Point mutations in an antibody Fv directed at UPF0292 protein PH1700 from Pyrococcus horikoshii

Target sequence: MYLENYKRFEAIIDKLREFEGAIIVEGARDEASLRKLGVRAEIIKLSRLPLPEVALIASEYDEVMILTDLDRKGEELARKLAWYLEGYGCKVDTETRRELKMIAKKDIKGIEDLYSLYLRVSLRFWPPEEGI

Starting Fv sequence: VH: EVQLVQSGAEVKKPGSSVKVSCKASGGTFSNFAISWVRQAPGQGLEWMGVILPIVGRINYAQKFQGRVTITADESTSTAYMELSSLRSEDTAVYYCARMSLKGAPFDYWGQGTLVTVSS VL: NFMLTQPHSVSESPGKTVTISCTRSSGSIGDRLVQWYQQRPGSAPTTVIYEDSKRPSGVPDRFSGSIDSSSNSASLTISGLKTEDEADYYCQSRNSSEDAMVFGGGTKLTVL

This is the structural model for those sequences.
Amino acid sequence: MYLENYKRFEAIIDKLREFEGAIIVEGARDEASLRKLGVRAEIIKLSRLPLPEVALIASEYDEVMILTDLDRKGEELARKLAWYLEGYGCKVDTETRRELKMIAKKDIKGIEDLYSLYLRVSLRFWPPEEGI
Amino acid sequence: EVQLVQSGAEVKKPGSSVKVSCKASGGTFSNFAISWVRQAPGQGLEWMGVILPIVGRINYAQKFQGRVTITADESTSTAYMELSSLRSEDTAVYYCARMSLKGAPFDYWGQGTLVTVSS
Amino acid sequence: NFMLTQPHSVSESPGKTVTISCTRSSGSIGDRLVQWYQQRPGSAPTTVIYEDSKRPSGVPDRFSGSIDSSSNSASLTISGLKTEDEADYYCQSRNSSEDAMVFGGGTKLTVL
């Protein structure tokens, strides 16, 4: 990861930590990664429910962030979830996943690897000037 | 089989209000979202708003904010759309449509209600 | 805020293939799912394509939908055209902002 993307990556991590809505992820390893990063938002996992039902449950929140895997399948899931959620009247954040894909697609395949990437990036740019 | 049956055609004067009903038969109402879509003569489809009774949410299209009120009566399985301060350009067929929980959006549409606004 | 632009009309002979385009003015066509509705005169719309390319039960397989990222457009294709296909066709997608079921302006298909 280049220095120009490091600042954007840190901004994304800060955004995740401050997010108060619901976050949809594919599985428990994704949830664990976000919790290790200090994310406190409600996390909803896809592994148990059909997409329309996941979206209906998440629609209890005014704003929902979609963090499916950064591959083609994860993109298709994100498009379907955004469709359902917006149909239920939610504000949907699809941009955070898109930003992660742009800056980190060479480093990780999904959200389950996000915490380990954060550790590697933090060690490479030590000491952090803005992350403390 | 689920059907959406709407109230009959109405003729209104400018400045008045209209309230169109949409009764769901053959199913429960509380588990669905109901949208309202209108179509002026010779024109395309225009979304007005949605009510989601299960989560108590109502969203209006920005164009209609302040003039449209969407409500539901779960006991009669009926949704309502009220449009106030009517103008001649509000002459249209008004549809209710149910959002599918199985993926296909708007899988059931009402028959439409013609509202004519004339002086 | 974005628009979906469709041709005002298209015509083709029975048995032929017609394609109706739906071009998104801003943002990527691939950001949200696209639906297609058929509306015959005097009737409510019905869904012929959802989730870009899926057909509801009862819709013939001669109806197909596709996405073209390079032209930022969706397409409805009807092969083996029949006189009963004469109707208005609307594409539909959603805005990433808090409202709008965004419909295209509609395309009148004439079968000559």
């Amino acid at each position: 990861m280049y220095l120009e993307n490091y600042k954007r990556f840190e901004a994304i991590i800060d955004k995740l930590r401050e997010f108060e809505g619901a976050i949809i992820v594919e599985g428990a390893r994704d949830e664990a990664s976000l919790r290790k990063l200090g994310v406190r938002a409600e996390i909803i996992k896809l592994s148990r429910l059909p997409l329309p039902e996941v979206a209906l449950i998440a629609s209890e929140y005014d704003e929902v962030m979609i963090l499916t895997d950064l591959d083609r399948k994860g993109e298709e899931l994100a498009r379907k979830l955004a469709w359902y959620l917006e149909g239920y009247g939610c504000k949907v954040d699809t941009e955070t996943r898109r930003e992660l894909k742009m800056i980190a697609k060479k480093d990780i395949k999904g959200i389950e690897d996000l915490y380990s990437l954060y550790l590697r990036v933090s060690l490479r740019f030590w000491p952090p000037e803005e992350g403390i | 089989e689920v059907q959406l049956v709407q109230s009959g055609a109405e003729v209104k004067k400018p400045g008045s209000s209209v309230k169109v009903s949409c009764k769901a038969s053959g199913g429960t109402f509380s588990n669905f979202a109901i949208s309202w879509v209108r179509q002026a003569p010779g024109q395309g489809l225009e979304w007005m708003g949605v009510i989601l009774p299960i989560v108590g949410r109502i969203n209006y299209a920005q164009k209609f904010q302040g003039r449209v009120t969407i409500t539901a009566d779960e006991s009669t399985s009926t949704a309502y759309m009220e449009l106030s301060s009517l103008r001649s350009e509000d002459t249209a067929v008004y549809y209710c449509a149910r959002m599918s929980l199985k993926g296909a959006p708007f899988d059931y549409w009402g028959q439409g209600t013609l509202v004519t606004v004339s002086s | 805020n974005f628009m979906l632009t469709q041709p005002h009309s298209v015509s083709e002979s029975p048995g032929k293939t017609v394609t109706i385009s739906c071009t998104r003015s801003s943002g990527s066509i691939g950001d949200r799912l696209v639906q297609w509705y058929q509306q015959r005169p005097g009737s409510a719309p019905t869904t012929v394509i959802y989730e870009d390319s899926k057909r509801p039960s009862g819709v013939p397989d001669r109806f197909s939908g596709s996405i073209d990222s390079s032209s930022n457009s969706a397409s409805l294709t009807i092969s083996g055209l029949k006189t009963e296909d004469e109707a208005d066709y609307y594409c539909q997608s959603r805005n990433s902002s808090e409202d709008a079921m965004v419909f295209g302006g509609g395309t009148k298909l004439t079968v000559l």

The site on PH1700 centred on a helix carrying basic Arg79 and Lys80, aromatic Trp83, Tyr84 and Tyr88, and acidic Glu86. It extended into the following loop at Gly89 and Cys90 and onto a neighbouring segment from Pro52 to Asp62. Nothing here was measured; all structures and effects on binding were predicted.

Antibody residues carry the prefix VH or VL, and unprefixed residues belong to the target. Numbering is sequential along each chain. Each design was compared with its template, the best design up to that point.

(1) VL D99N replaced a CDR-L3 aspartate that had no consistent contact with the target. Predicted binding was stronger, and this design became the template. VL Asn99 lay against Glu86 and hydrogen-bonded to the backbone of Gly89 and Cys90. Among other shifts, VH Met99 reached Trp83, VH Leu52 took over the Leu56 contact from VH Ile54, and VL Arg94 lost its hydrogen bond to the Trp83 backbone. The amide probably helped by removing a negative charge near Glu86 and supplying a hydrogen-bond donor, which a carboxylate lacks.

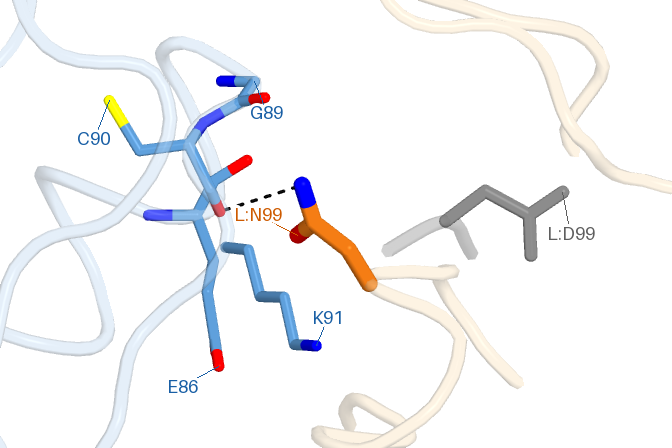
VL D99N with the old side chain in gray, the new one in orange, and target Glu86, Gly89, Cys90 and Lys91 in blue. These views use one predicted model apiece and draw its polar contacts as dashes; the text counts only contacts that most of the models share.

(2) In CDR-L1, VL L33D put a carboxylate in place of a leucine that rested against Arg79, Lys80 and Trp83. The modelled interaction became much weaker, and the leucine was retained. The Fv could not be placed reliably, so no new contacts were assigned. Although an acid might seem to suit the basic neighbours, the leucine probably covered their aliphatic stems and part of the indole ring, a setting in which aspartate would be costly to desolvate.

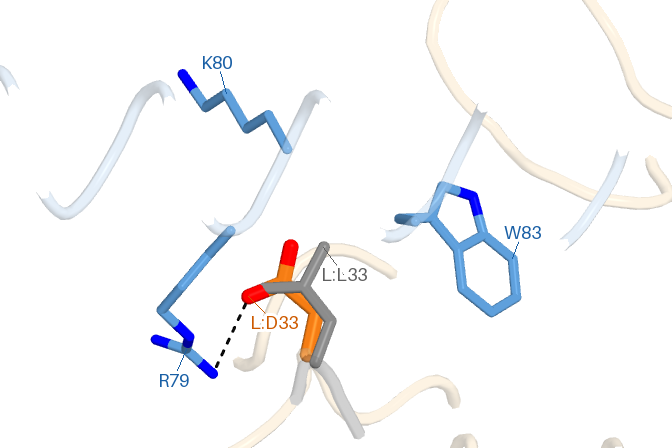
VL L33D beside target Arg79, Lys80 and Trp83.

(3) VH L52W enlarged a CDR-H2 residue that touched Leu56 and Tyr88. Predicted binding was far weaker, and the mutation was dropped. No dependable model of the complex emerged. Both side chains are hydrophobic, so size or shape was the likelier problem: a rigid indole may not have fitted the space that leucine occupied.

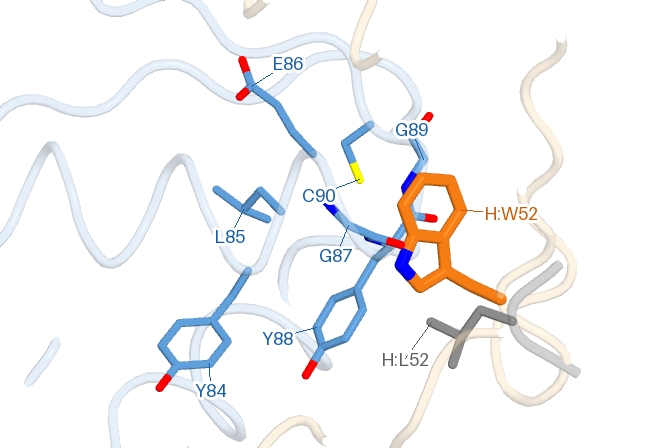
VH L52W, laid onto the template's pose, with the target stretch from Tyr84 to Cys90.

(4) VH P105I exchanged the CDR-H3 proline lying against Trp83 for isoleucine. The modelled interaction became much stronger, and the mutation was carried forward with VL D99N. VH Ile105 itself only grazed Trp83, but the flanking VH Ala104 and VH Phe106 now met that residue, and VH Leu101 moved from Tyr88 to Pro52. VH Leu52 lost contact with Leu56, as did VL Leu33 with Trp83. The benefit therefore appeared indirect: removing the backbone constraint of proline may have let the loop settle differently around the tryptophan.

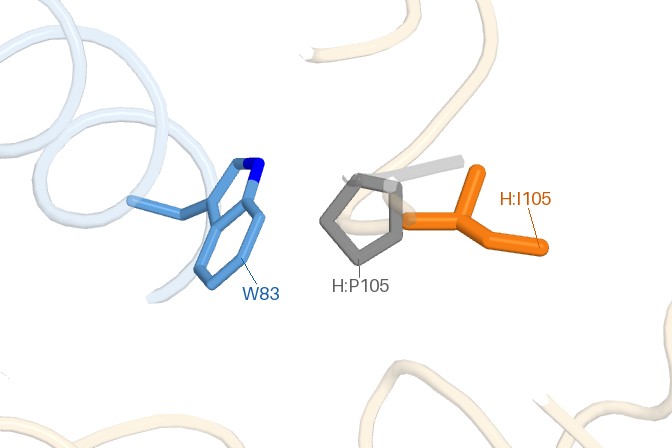
VH P105I next to target Trp83.

(5) VL D31N neutralised a CDR-L1 aspartate that sat near the similarly charged Glu95 in the template. Predicted binding was much weaker, so the template stood. The variant's binding geometry was uncertain, and the template's contacts did not explain the result, since relieving repulsion should have helped. In the starting design, however, VL Asp31 had formed a salt bridge with target Arg98. Its charge may still have been useful there, or may have helped to shape the loop.

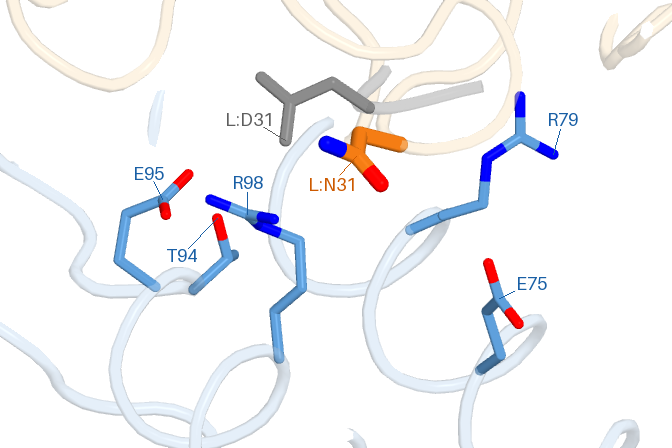
VL D31N, superposed on the template's pose, with target Arg79, Glu95 and Arg98 among the residues drawn.

(6) VH R57H altered a CDR-H2 arginine that formed a salt bridge with Asp62, hydrogen-bonded to the backbone of Ser59 and Tyr61, and lay along Tyr88, Gly89 and Cys90. The modelled interaction weakened sharply, and the arginine was kept. No trustworthy arrangement of the complex was obtained. Histidine is shorter and mostly uncharged, so it probably could neither pair as well with Asp62 nor reach the same backbone groups.

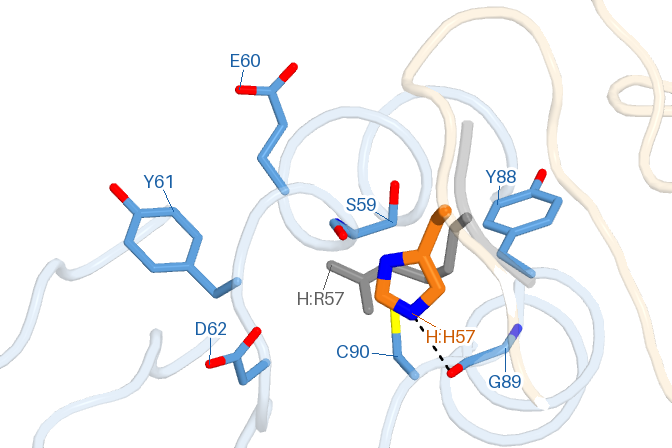
VH R57H with target Ser59 to Asp62 and Tyr88 to Cys90.

(7) VH A104D introduced a charge at the CDR-H3 alanine that contacted Trp83. The result was far weaker predicted binding, and the design was set aside. VH Asp104 made only marginal contact with Trp83 and Tyr84, and VH Leu101 left Pro52, although VL Leu33 regained Trp83. A strongly hydrated carboxylate was presumably a poor substitute for a methyl group against this aromatic surface.

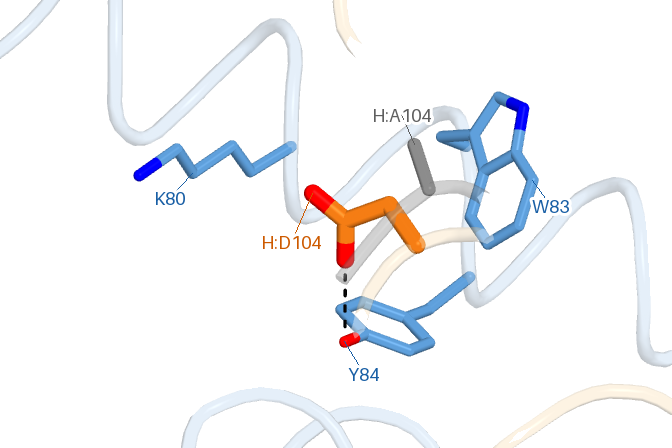
VH A104D near target Lys80, Trp83 and Tyr84.

(8) VH A104I replaced the same alanine on Trp83 with a larger, nonpolar residue. Predicted binding was again much weaker, and alanine stayed. VH Ile104 scarcely reached Trp83; VH Ile105 and VL Leu33 gained contact with that residue, while VH Phe106 lost it. Taken with the aspartate result, this suggested that the position needed a small side chain for the loop to sit properly on the indole, and that added hydrophobicity could not offset added bulk.

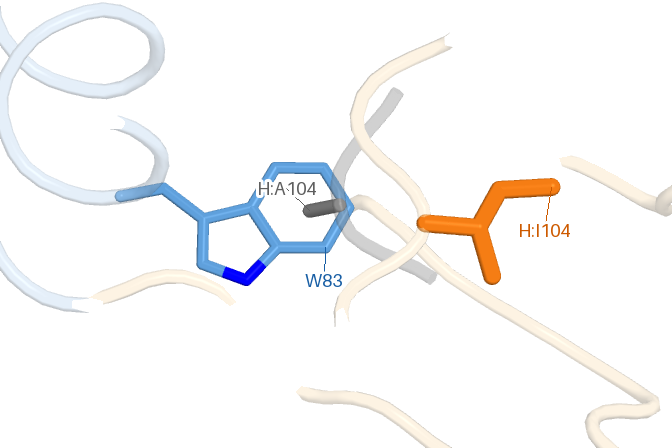
VH A104I and target Trp83, with the template laid onto the variant's pose.

(9) VH R57Y substituted tyrosine for the arginine that spanned Asp62, the nearby backbone and the Tyr88 to Cys90 segment. The modelled interaction became far weaker, leaving the template unchanged. The complex was too uncertain for contacts to be read. Tyrosine offers a broad surface and a hydroxyl, but these probably could not stand in for a charged guanidinium group on a flexible stem.

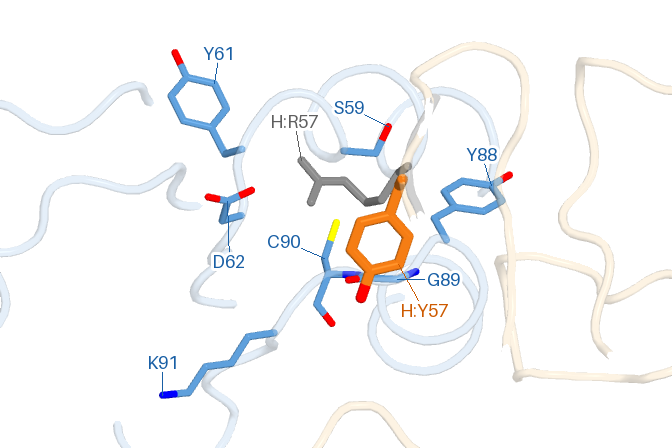
VH R57Y, laid onto the template's pose, with target residues including Ser59, Tyr61, Asp62 and Tyr88.

(10) VH R57I placed a purely aliphatic residue where the arginine had paired with Asp62 and rested on Tyr88, Gly89 and Cys90. Predicted binding was weaker by a wide margin, and the mutation was not kept. Here too the Fv found no well-defined position. Isoleucine can form neither salt bridges nor side-chain hydrogen bonds, and nonpolar contact alone was apparently insufficient.

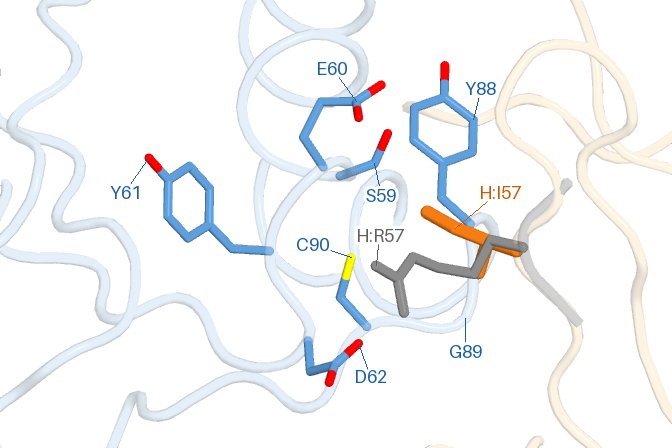
VH R57I, superposed on the template's pose, with target Ser59 to Asp62 and Tyr88 to Cys90.

(11) In CDR-L3, VL R94F replaced an arginine that lay against Trp83 and Glu86. Predicted binding was much stronger, and the mutation joined VL D99N and VH P105I in the template. VL Phe94 kept only the Glu86 contact, and VL Asn99 lost its hydrogen bond to Cys90, so the contacts did not account for the gain. The arginine had formed no salt bridge with Glu86, and one possibility was that a rigid, neutral ring filled the space without the cost of burying a charge.

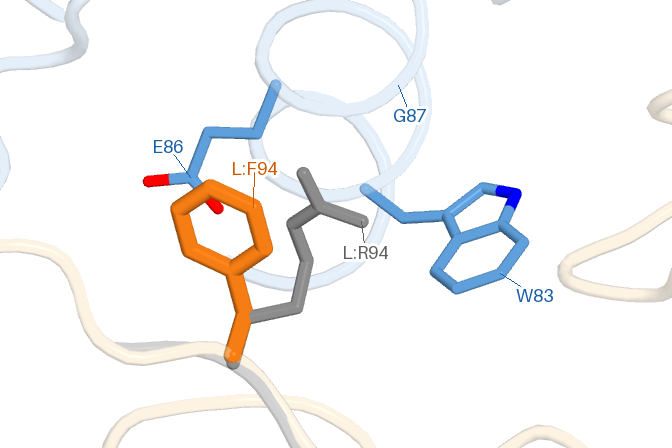
VL R94F beside target Trp83, Glu86 and Gly87.

(12) VL R32N shortened a CDR-L1 arginine that touched Ala82 and Glu86, formed a salt bridge with the latter and hydrogen-bonded to Thr94, while its backbone bonded to Arg79. The modelled interaction got much weaker, and the arginine remained. VL Asn32 preserved only the backbone bond. A new hydrogen bond from VL Ser96 to Glu86 evidently did not compensate, which suggested that the length and charge of arginine mattered here.

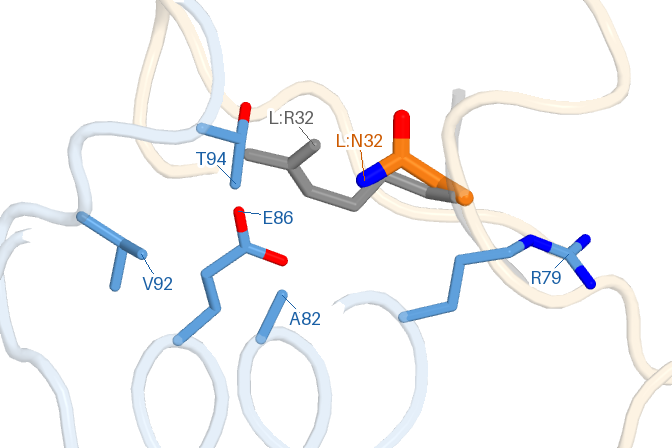
VL R32N with target Arg79, Ala82, Glu86, Val92 and Thr94.

(13) VH I105L swapped the CDR-H3 isoleucine at the edge of Trp83 for its isomer. Predicted binding was essentially unchanged, and the template was retained. VH Leu105 likewise only brushed Trp83, while VL Arg32 added packing against Thr94. This indifference to branching was consistent with the earlier gain having come from the removal of proline, although a general benefit from a larger aliphatic residue was not excluded.

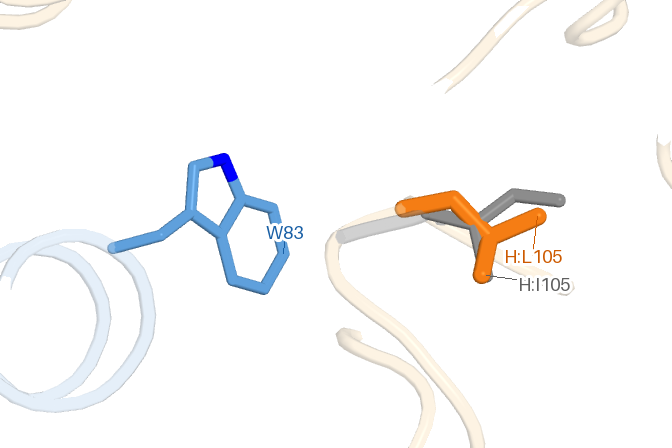
VH I105L next to target Trp83.

(14) VH K102Q removed the charge from a CDR-H3 lysine in slight contact with Tyr84. The modelled interaction stayed about as strong, and the lysine was left in place. VH Gln102 was equally peripheral, and no other contacts changed. The side chain probably faced mostly solvent, where either long polar residue would serve.

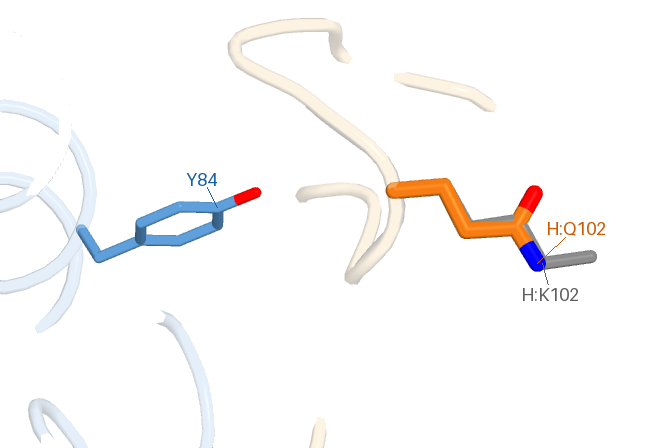
VH K102Q near target Tyr84.

(15) VH R57G deleted the CDR-H2 side chain that engaged Asp62, the backbone of Ser59 and Tyr61, and Tyr88 to Cys90. Predicted binding was weaker, and the design was not adopted. VH Gly57 made only glancing contact with Tyr88, and VH Asn59 lost Gly89. Loss of the arginine's polar interactions was the likely cost common to every substitution here. Glycine may have done less harm than histidine, tyrosine or isoleucine because it added no ill-fitting bulk, but it was also tested on a later template that included VL R94F.

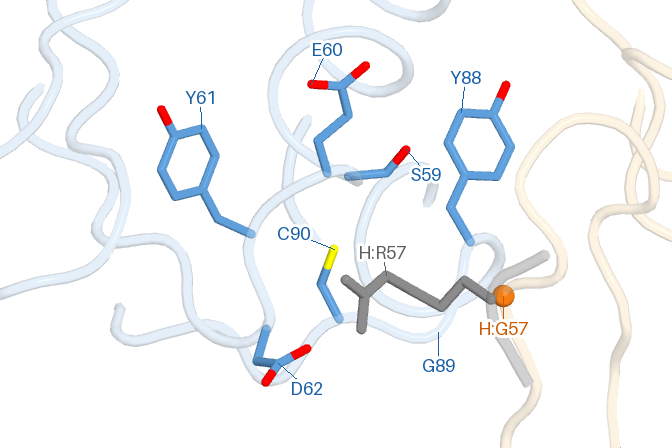
VH R57G with target Ser59 to Asp62 and Tyr88 to Cys90.

(16) VH G103I added a branched side chain to a CDR-H3 glycine whose backbone hydrogen-bonded to Tyr84. There was no appreciable change in predicted binding, and glycine was kept. VH Ile103 lost the hydrogen bond and only skimmed Tyr84. Meanwhile VH Leu52 regained Leu56, and VL Leu33 traded Lys80 for Trp83. These changes may have cancelled out, or the bond may have contributed little.

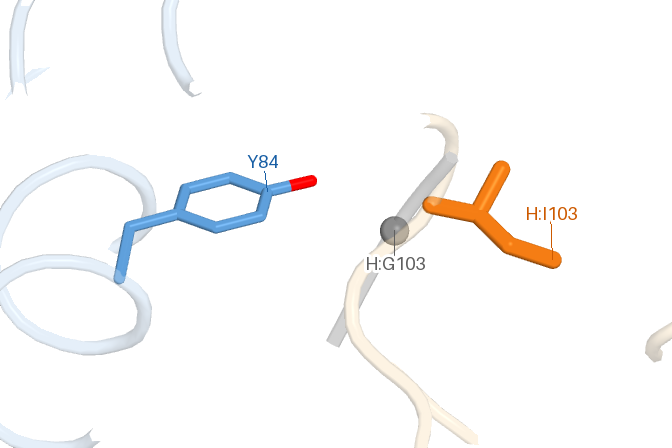
VH G103I beside target Tyr84.

The best of the series was design 11, which combined VH P105I with VL D99N/R94F. Its predicted binding was much stronger than that of the starting Fv, and its interface was modelled with confidence.

Final Fv sequence: VH: EVQLVQSGAEVKKPGSSVKVSCKASGGTFSNFAISWVRQAPGQGLEWMGVILPIVGRINYAQKFQGRVTITADESTSTAYMELSSLRSEDTAVYYCARMSLKGAIFDYWGQGTLVTVSS VL: NFMLTQPHSVSESPGKTVTISCTRSSGSIGDRLVQWYQQRPGSAPTTVIYEDSKRPSGVPDRFSGSIDSSSNSASLTISGLKTEDEADYYCQSFNSSENAMVFGGGTKLTVL

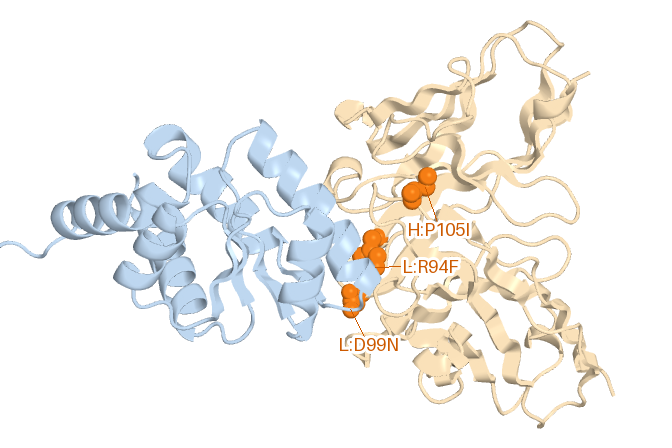
The whole final complex, with the target in pale blue, the Fv in pale orange and the side chains that differ from the start as orange spheres.

Overall, the predictions favoured a nonpolar centre bordered by specific charge pairs. Trp83 was covered by VH Met99, VH Ala104, VH Phe106 and VL Met101, and Tyr88 by residues including VH Ala33 and VH Leu52. Around this centre, the models called for arginine at VH 57, reaching Asp62 and the adjacent backbone, and at VL 32, pairing with Glu86. VL Glu51 and VL Asp52 complemented Lys80 and Arg79, although neither was varied.

The predictions also favoured a small residue at VH 104, isoleucine or leucine over proline at VH 105, and leucine at VH 52 and VL 33. In CDR-L3 they preferred neutral residues beside Glu86: phenylalanine at VL 94 and, at VL 99, an asparagine able to bond to the target backbone. VH 102 and VH 103 tolerated the substitutions tried. The changes to avoid, by these predictions, were acids at VL 33 or VH 104 next to Trp83, extra bulk at VH 52 or VH 104, replacement of VH Arg57 or VL Arg32, and neutralisation of VL Asp31.